# Designing a minibinder against YtfE

Our target was the iron-sulfur cluster repair protein YtfE, from Pseudomonadota.

Target sequence: MSSPTQLLPDHHKYCDDLFVAAEDAAARADWAAATTACNHFRAQMAAHFEAEETVLFPDFEATTGMSDGPTQMMRYEHEQMRSLLEQLAQACAARDGGGYAGVAETLLMLLQQHNMKEENILYPMCDQALGSRAQAVGAQMSALLERAGA

Starting binder: RRRPLFSMALPDLIRFLFFDDDGDAEIVEEDGEYWLYLTDRHGHHFRMRASDDLIRVFDEFDRFVEENPDATRDELEDEFARLLRQ

This is the structural model for those sequences.
């Protein structure tokens, strides 16, 4: 079993690979492949946000009492990214290569900064707050992420 | 005399990244270890011991700030992200 600081960066990298696959297919104007890859990417991102928002962040907030800090900022950024993910789907449906590329560029900039803050500061903070619960929380999150991959 | 741990640009950036300027961040040395202290606007506290890798990033970021006194917040964010990816 993995703790959140092991599980979640690996899932970030997996999502990065899916992002690239969808972007490559859209750049080729292979819209069947782009739609399939984009839907897979969006599903994995949604599961990632759900695991954080329903398991990790509430545990941190309850343990520390800090609910108006880092985790609330991440939730705000999740909402921004949800909007961009929907725009990617819309670009695929419209077969809009330029629109896809523009939205993808904006999403990449936001995602890189978001993941950097989580991997290097927030996840270590969460691991420290979790203590001995880290493996159990990691198992809960892993189950949510695996459901998206089914 | 205590040496200054880091320029104020570093705790200010951390405060902005995680609180949008509505909380506080400090980096302190205690008993030979470095700690990141966070305080939200309601006075709730959390502290994290900084790893050796994070301390390296803090030191290199502080050097960047010294060398680039006119850097914008965006430039500081970009450099911090770059250092963390190393």
């Amino acid at each position: 079993m993995s703790s959140p600081t092991q599980l979640l960066p690996d899932h970030h990298k997996y999502c990065d690979d899916l992002f690239v696959a969808a972007e490559d297919a859209a750049a080729r104007a292979d819209w069947a492949a782009a739609t399939t890859a984009c839907n897979h990417f969006r599903a994995q991102m949604a599961a990632h946000f759900e695991a954080e928002e329903t398991v990790l962040f509430p545990d941190f907030e309850a343990t520390t009492g800090m609910s108006d800090g880092p985790t609330q900022m991440m939730r705000y950024e999740h909402e921004q990214m949800r909007s961009l993910l929907e725009q990617l789907a819309q670009a695929c449906a419209a077969r809009d290569g330029g629109g896809y590329a523009g939205v993808a560029e904006t999403l990449l900039m936001l995602l890189q900064q978001h993941n950097m803050k989580e991997e290097n500061i927030l996840y270590p903070m969460c691991d420290q707050a979790l203590g001995s619960r880290a493996q159990a929380v990691g198992a809960q999150m892993s189950a949510l992420l695996e459901r998206a991959g089914a | 005399r205590r040496r200054p741990l880091f320029s104020m640009a570093l705790p200010d950036l951390i405060r902005f990244l995680f609180f949008d300027d509505d909380g506080d961040a400090e980096i302190v040395e205690e008993d030979g270890e470095y700690w990141l202290y966070l305080t939200d606007r309601h006075g709730h506290h959390f502290r994290m011991r900084a790893s050796d890798d994070l301390i390296r990033v803090f030191d290199e970021f502080d050097r960047f700030v010294e060398e680039n006194p006119d850097a914008t917040r965006d430039e500081l964010e970009d450099e911090f992200a770059r250092l963390l990816r190393q």

Every structure and binding outcome here was predicted by computation, not measured.

## The binder's loop and third strand

We began with aspartate in place of Arg41, a binder loop residue that formed a salt bridge with the target's Asp68. The mutation was predicted to be neutral for binding. Aspartate made no lasting contact, so the bridge probably contributed little, as is common when water competes for both charges. The starting design remained the running best.

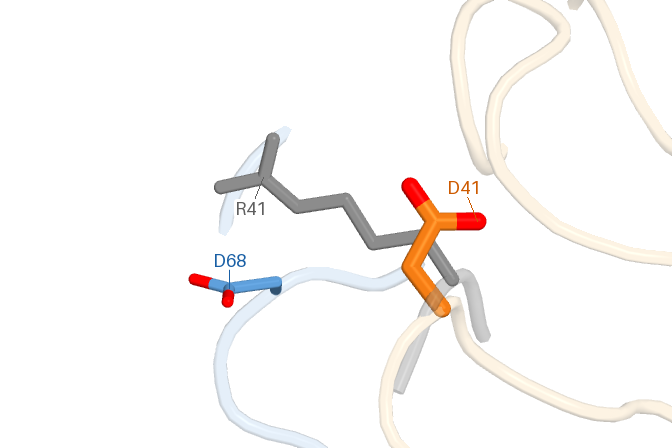
Aspartate (orange) in place of Arg41 (gray), with target Asp68 (blue). These views use one predicted model apiece and draw its polar contacts as dashes; the text counts only contacts that most of the models share.

Next came lysine in place of Arg49, which grazed target Gln128 from the third strand. The binder carrying it matched the running best in predicted binding. Lysine kept both the positive charge and the marginal contact, and we stayed with arginine.

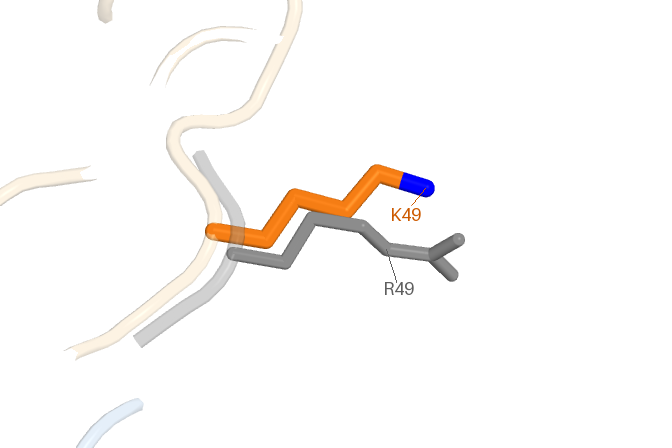
Lysine in place of Arg49, with no target residue near enough to draw.

## The binder's helices and target Lys117

On the third helix, we tried phenylalanine in place of Ala81, which scarcely reached target Gln113 and Met116. Given this mutation, the binder was expected to bind far better, and it became the running best.

The ring rested against Gln113, Met116 and Lys117 on a target helix, probably covering surface that a methyl group left exposed. Nearby, target Ile121 gained contacts with the binder's Met48 and Leu54 and lost one with its Phe80.

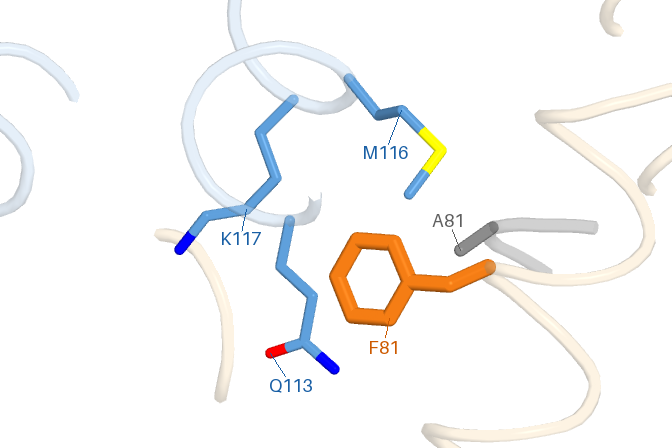
Phenylalanine in place of Ala81, with target Gln113, Met116 and Lys117.

What about leucine in place of Phe81, the ring lying across those three target residues? The computed verdict was that binding worsened. Leucine held on to target Gln113 and Lys117 but lost Met116, and the binder's Leu17 lost a backbone hydrogen bond to target Lys117. Being hydrophobic was apparently not enough without the ring's breadth, so phenylalanine stayed.

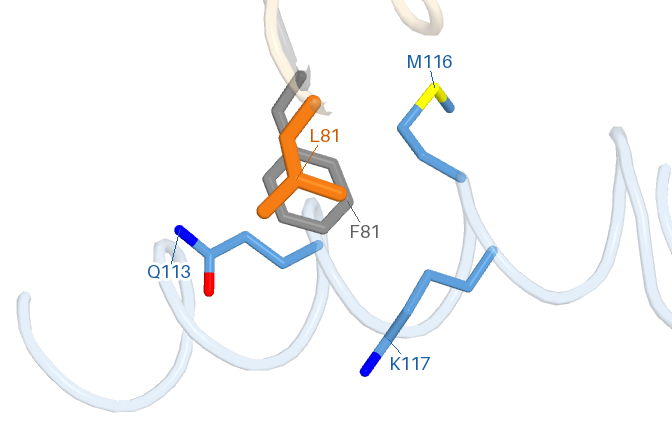
Leucine in place of Phe81, with target Gln113, Met116 and Lys117.

Over on the first helix, the next step put asparagine in place of Phe18, which nestled among target Pro70, Met74, Lys117 and Ile121. Adding it was predicted to make binding far weaker, and we dropped it. Asparagine only brushed target Gly69, and contacts elsewhere fell away, including that backbone hydrogen bond. A small polar amide was probably a poor substitute on this largely nonpolar patch.

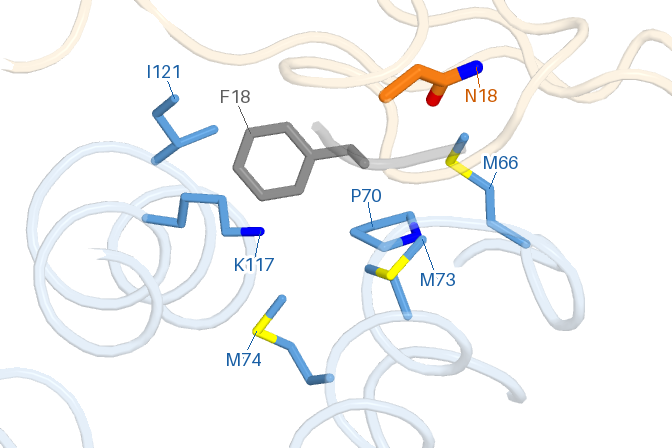
Asparagine in place of Phe18, with target residues including Pro70, Met74, Lys117 and Ile121.

Next door, we tried glutamine in place of Leu17, which leaned on target Lys117 and hydrogen-bonded to it through the backbone. This was neutral for modelled binding, so leucine stayed. Glutamine also lay against that lysine and hydrogen-bonded to it, suggesting that an uncharged polar side chain of sufficient length could serve here.

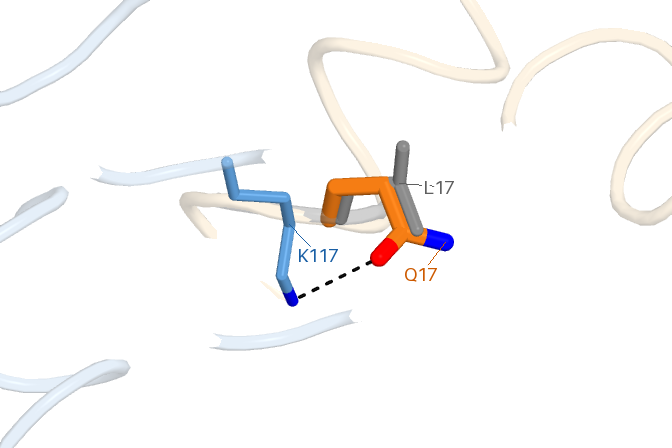
Glutamine in place of Leu17, with target Lys117.

## Polar contacts at target Asp68 and Gln128

Back in the loop came histidine in place of Arg41, the salt-bridge partner of target Asp68. This binder was about level with the running best in predicted binding, and was set aside. Histidine sat against the aspartate without a salt bridge, another sign that the charge pair was dispensable.

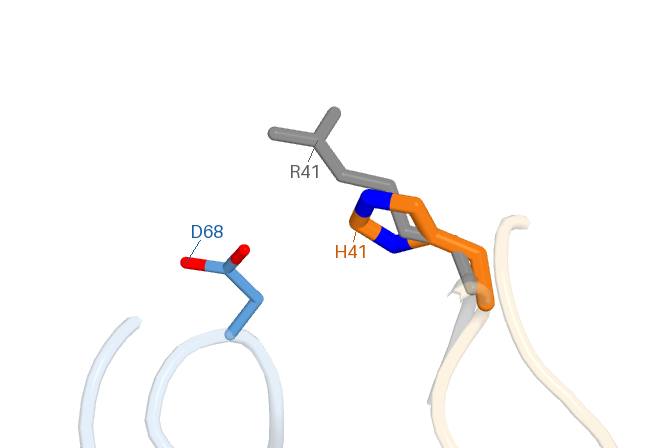
Histidine in place of Arg41, with target Asp68.

Then we had methionine in place of Arg47, a third-strand residue whose backbone hydrogen-bonded to target Gln128. With it, the binder was expected to bind no differently, and we kept arginine. The bond survived, presumably because it did not use the side chain, although the binder's Met48 slipped off target Ile121.

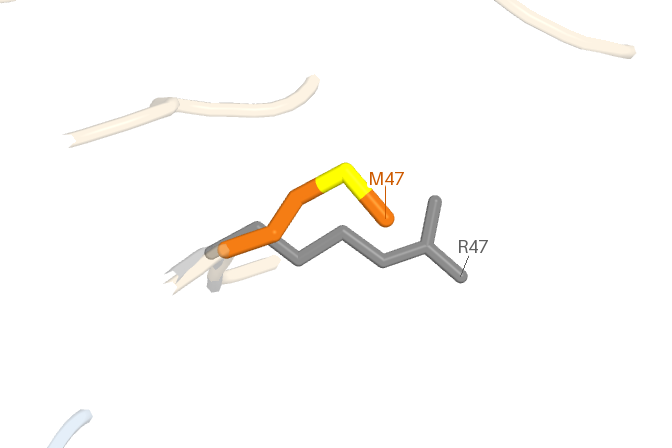
Methionine in place of Arg47, with no target residue near enough to draw.

## Around target Met116 and Met66

The following step put tyrosine in place of Phe81, which covered target Gln113, Met116 and Lys117. The verdict was that predicted binding held steady, and phenylalanine remained. Tyrosine covered the same three residues, so the aromatic ring seemed to be what counted, with the hydroxyl simply tolerated.

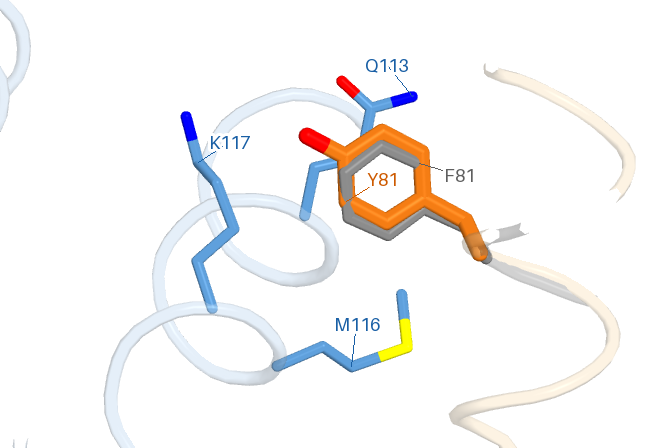
Tyrosine in place of Phe81, with target Gln113, Met116 and Lys117.

On the third strand, we tried serine in place of His45, which only skimmed target Met66. Adding it was predicted to tighten binding, and this became the running best. Serine had just as little contact with that methionine, while the binder's Leu36 now reached target Ile121. The effect may have been indirect, since the local contacts did not explain it.

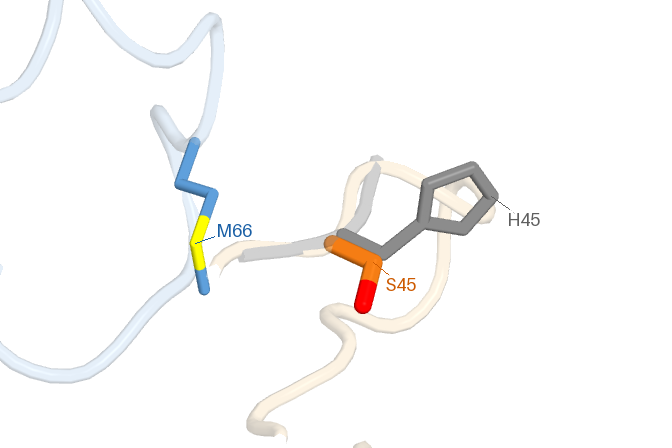
Serine in place of His45, with target Met66.

## The binder's first helix

Now came aspartate in place of Leu17, with its packing and backbone hydrogen bond to target Lys117. The mutation was strongly unfavorable for predicted binding, and we discarded it.

You might have expected a salt bridge, but aspartate hardly reached the lysine, and the hydrogen bond disappeared. Shorter than the tolerated glutamine, and charged, it probably paid a price for shedding water without finding a partner.

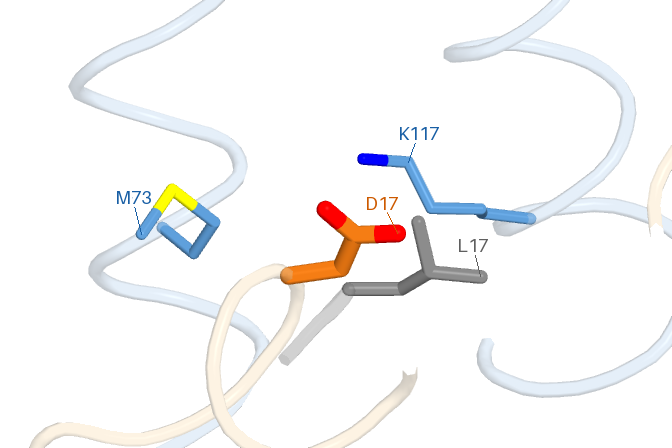
Aspartate in place of Leu17, with target Met73 and Lys117.

We then tried glutamate in place of Phe18, whose ring touched target Pro70, Met74, Lys117 and Ile121. This binder fell far short of the running best in computed binding. Glutamate lay against target Met73 instead, and the binder's Asp40 and His42 lost contacts with target Met66 and Asp68. The nonpolar patch likely had no way to accommodate a carboxylate.

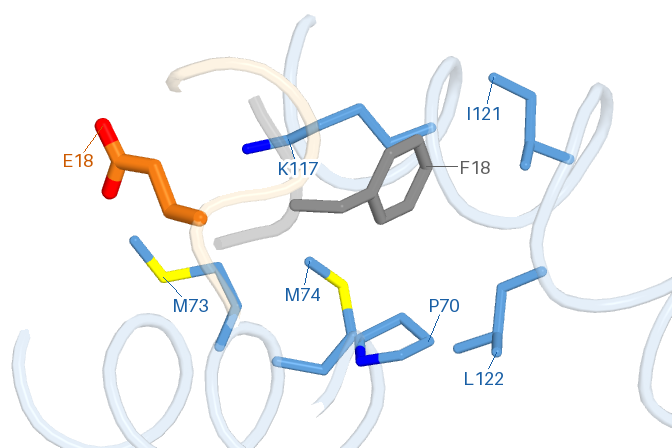
Glutamate in place of Phe18, with target residues including Pro70, Met73, Met74 and Ile121.

And isoleucine in place of Phe18, facing the ring's same four partners? Given that, the binder was expected to bind worse, though the loss was smaller than with asparagine or glutamate. Isoleucine retained target Pro70 and Ile121 but missed Met74 and Lys117. It seemed to have suitable chemistry and too little reach, so we kept phenylalanine.

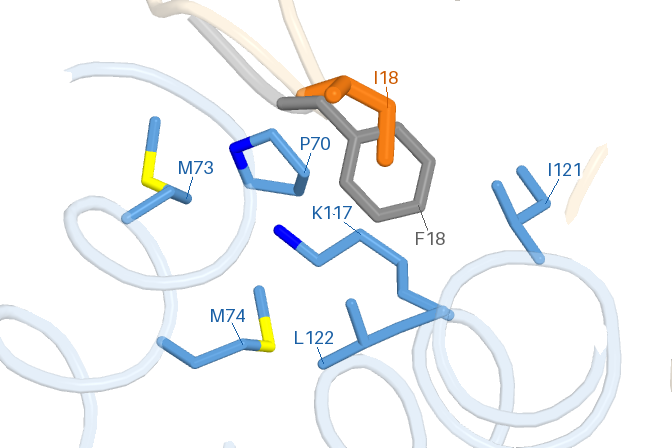
Isoleucine in place of Phe18, with target residues including Pro70, Met74, Lys117 and Ile121.

## The binder's third strand and third helix

Another step put asparagine in place of His44, which touched Gly65 and Met66 in a target loop and hydrogen-bonded to the glycine's backbone. The modelled verdict on binding was no real change, and histidine stayed. Asparagine reproduced those contacts, probably because its amide could stand in for a ring nitrogen.

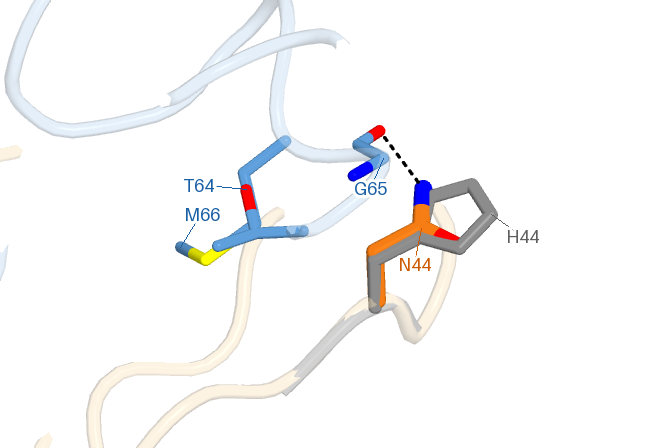
Asparagine in place of His44, with target Thr64, Gly65 and Met66.

Two residues along came alanine in place of Phe46, which lay against target Thr64, Met125, Gln128 and Ala129. Adding it made predicted binding tighter, and gave us a new running best.

Alanine settled against target Phe60 and Met125, and the binder's Trp35 reached target Gln128. Meanwhile the binder gave up its Arg47 hydrogen bond to that glutamine and its His42 contact with target Asp68. Perhaps the bulky ring had kept the surfaces from seating comfortably.

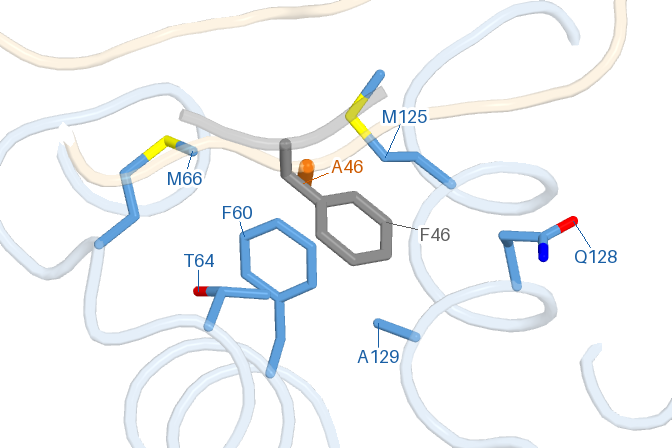
Alanine in place of Phe46, with target residues including Phe60, Thr64, Met125 and Gln128.

On the helix, we tried lysine in place of Phe81, which still spanned target Gln113, Met116 and Lys117. This was unfavorable for predicted binding, and was not kept. Of those partners, lysine retained only Met116. Its flexible chain probably could not replace a flat ring, and target Lys117 may have repelled its charge.

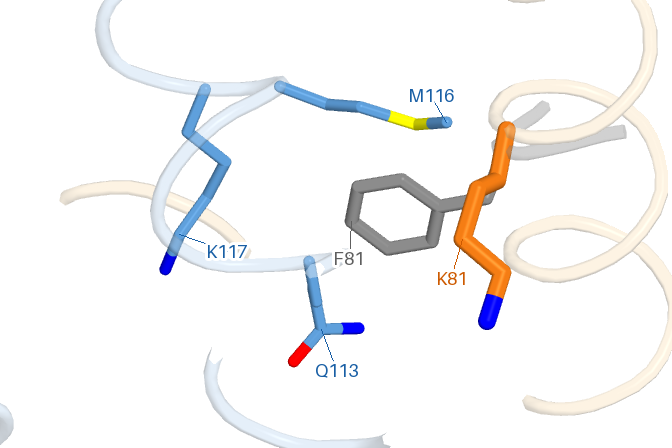
Lysine in place of Phe81, with target Gln113, Met116 and Lys117.

## The whole interface

The best design overall carried phenylalanine in place of Ala81, serine in place of His45 and alanine in place of Phe46. It was predicted to bind far better than the start, with a confidently modelled interface.

Final binder: RRRPLFSMALPDLIRFLFFDDDGDAEIVEEDGEYWLYLTDRHGHSARMRASDDLIRVFDEFDRFVEENPDATRDELEDEFFRLLRQ

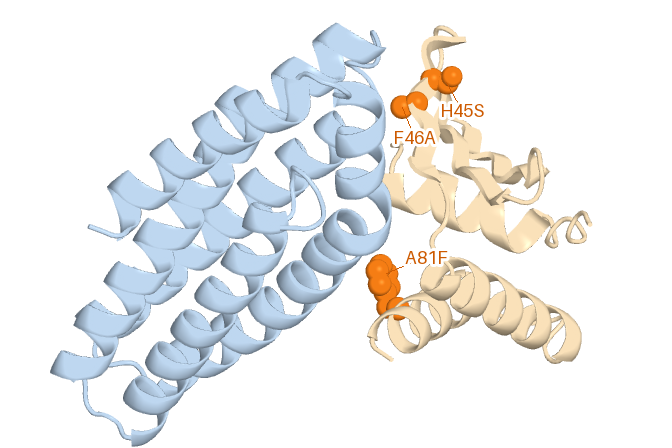
The final complex, with the target pale blue, the binder pale orange and side chains that differ from the start as orange spheres.

So what did this target want? The predictions favored aromatic rings at two binder positions: phenylalanine at 18, against target Pro70, Met74, Lys117 and Ile121, and phenylalanine or tyrosine at 81, across target Gln113, Met116 and Lys117. On the binder's third strand they favored small residues, serine at 45 and alanine at 46.

They accepted leucine or glutamine at binder position 17 and histidine or asparagine at 44, and were indifferent to the mutations tried at 41, 47 and 49. They disfavored trading either ring for a branched aliphatic side chain, or putting lysine at 81. Most of all, they argued against aspartate at 17, asparagine or glutamate at 18, and leaving only alanine at 81.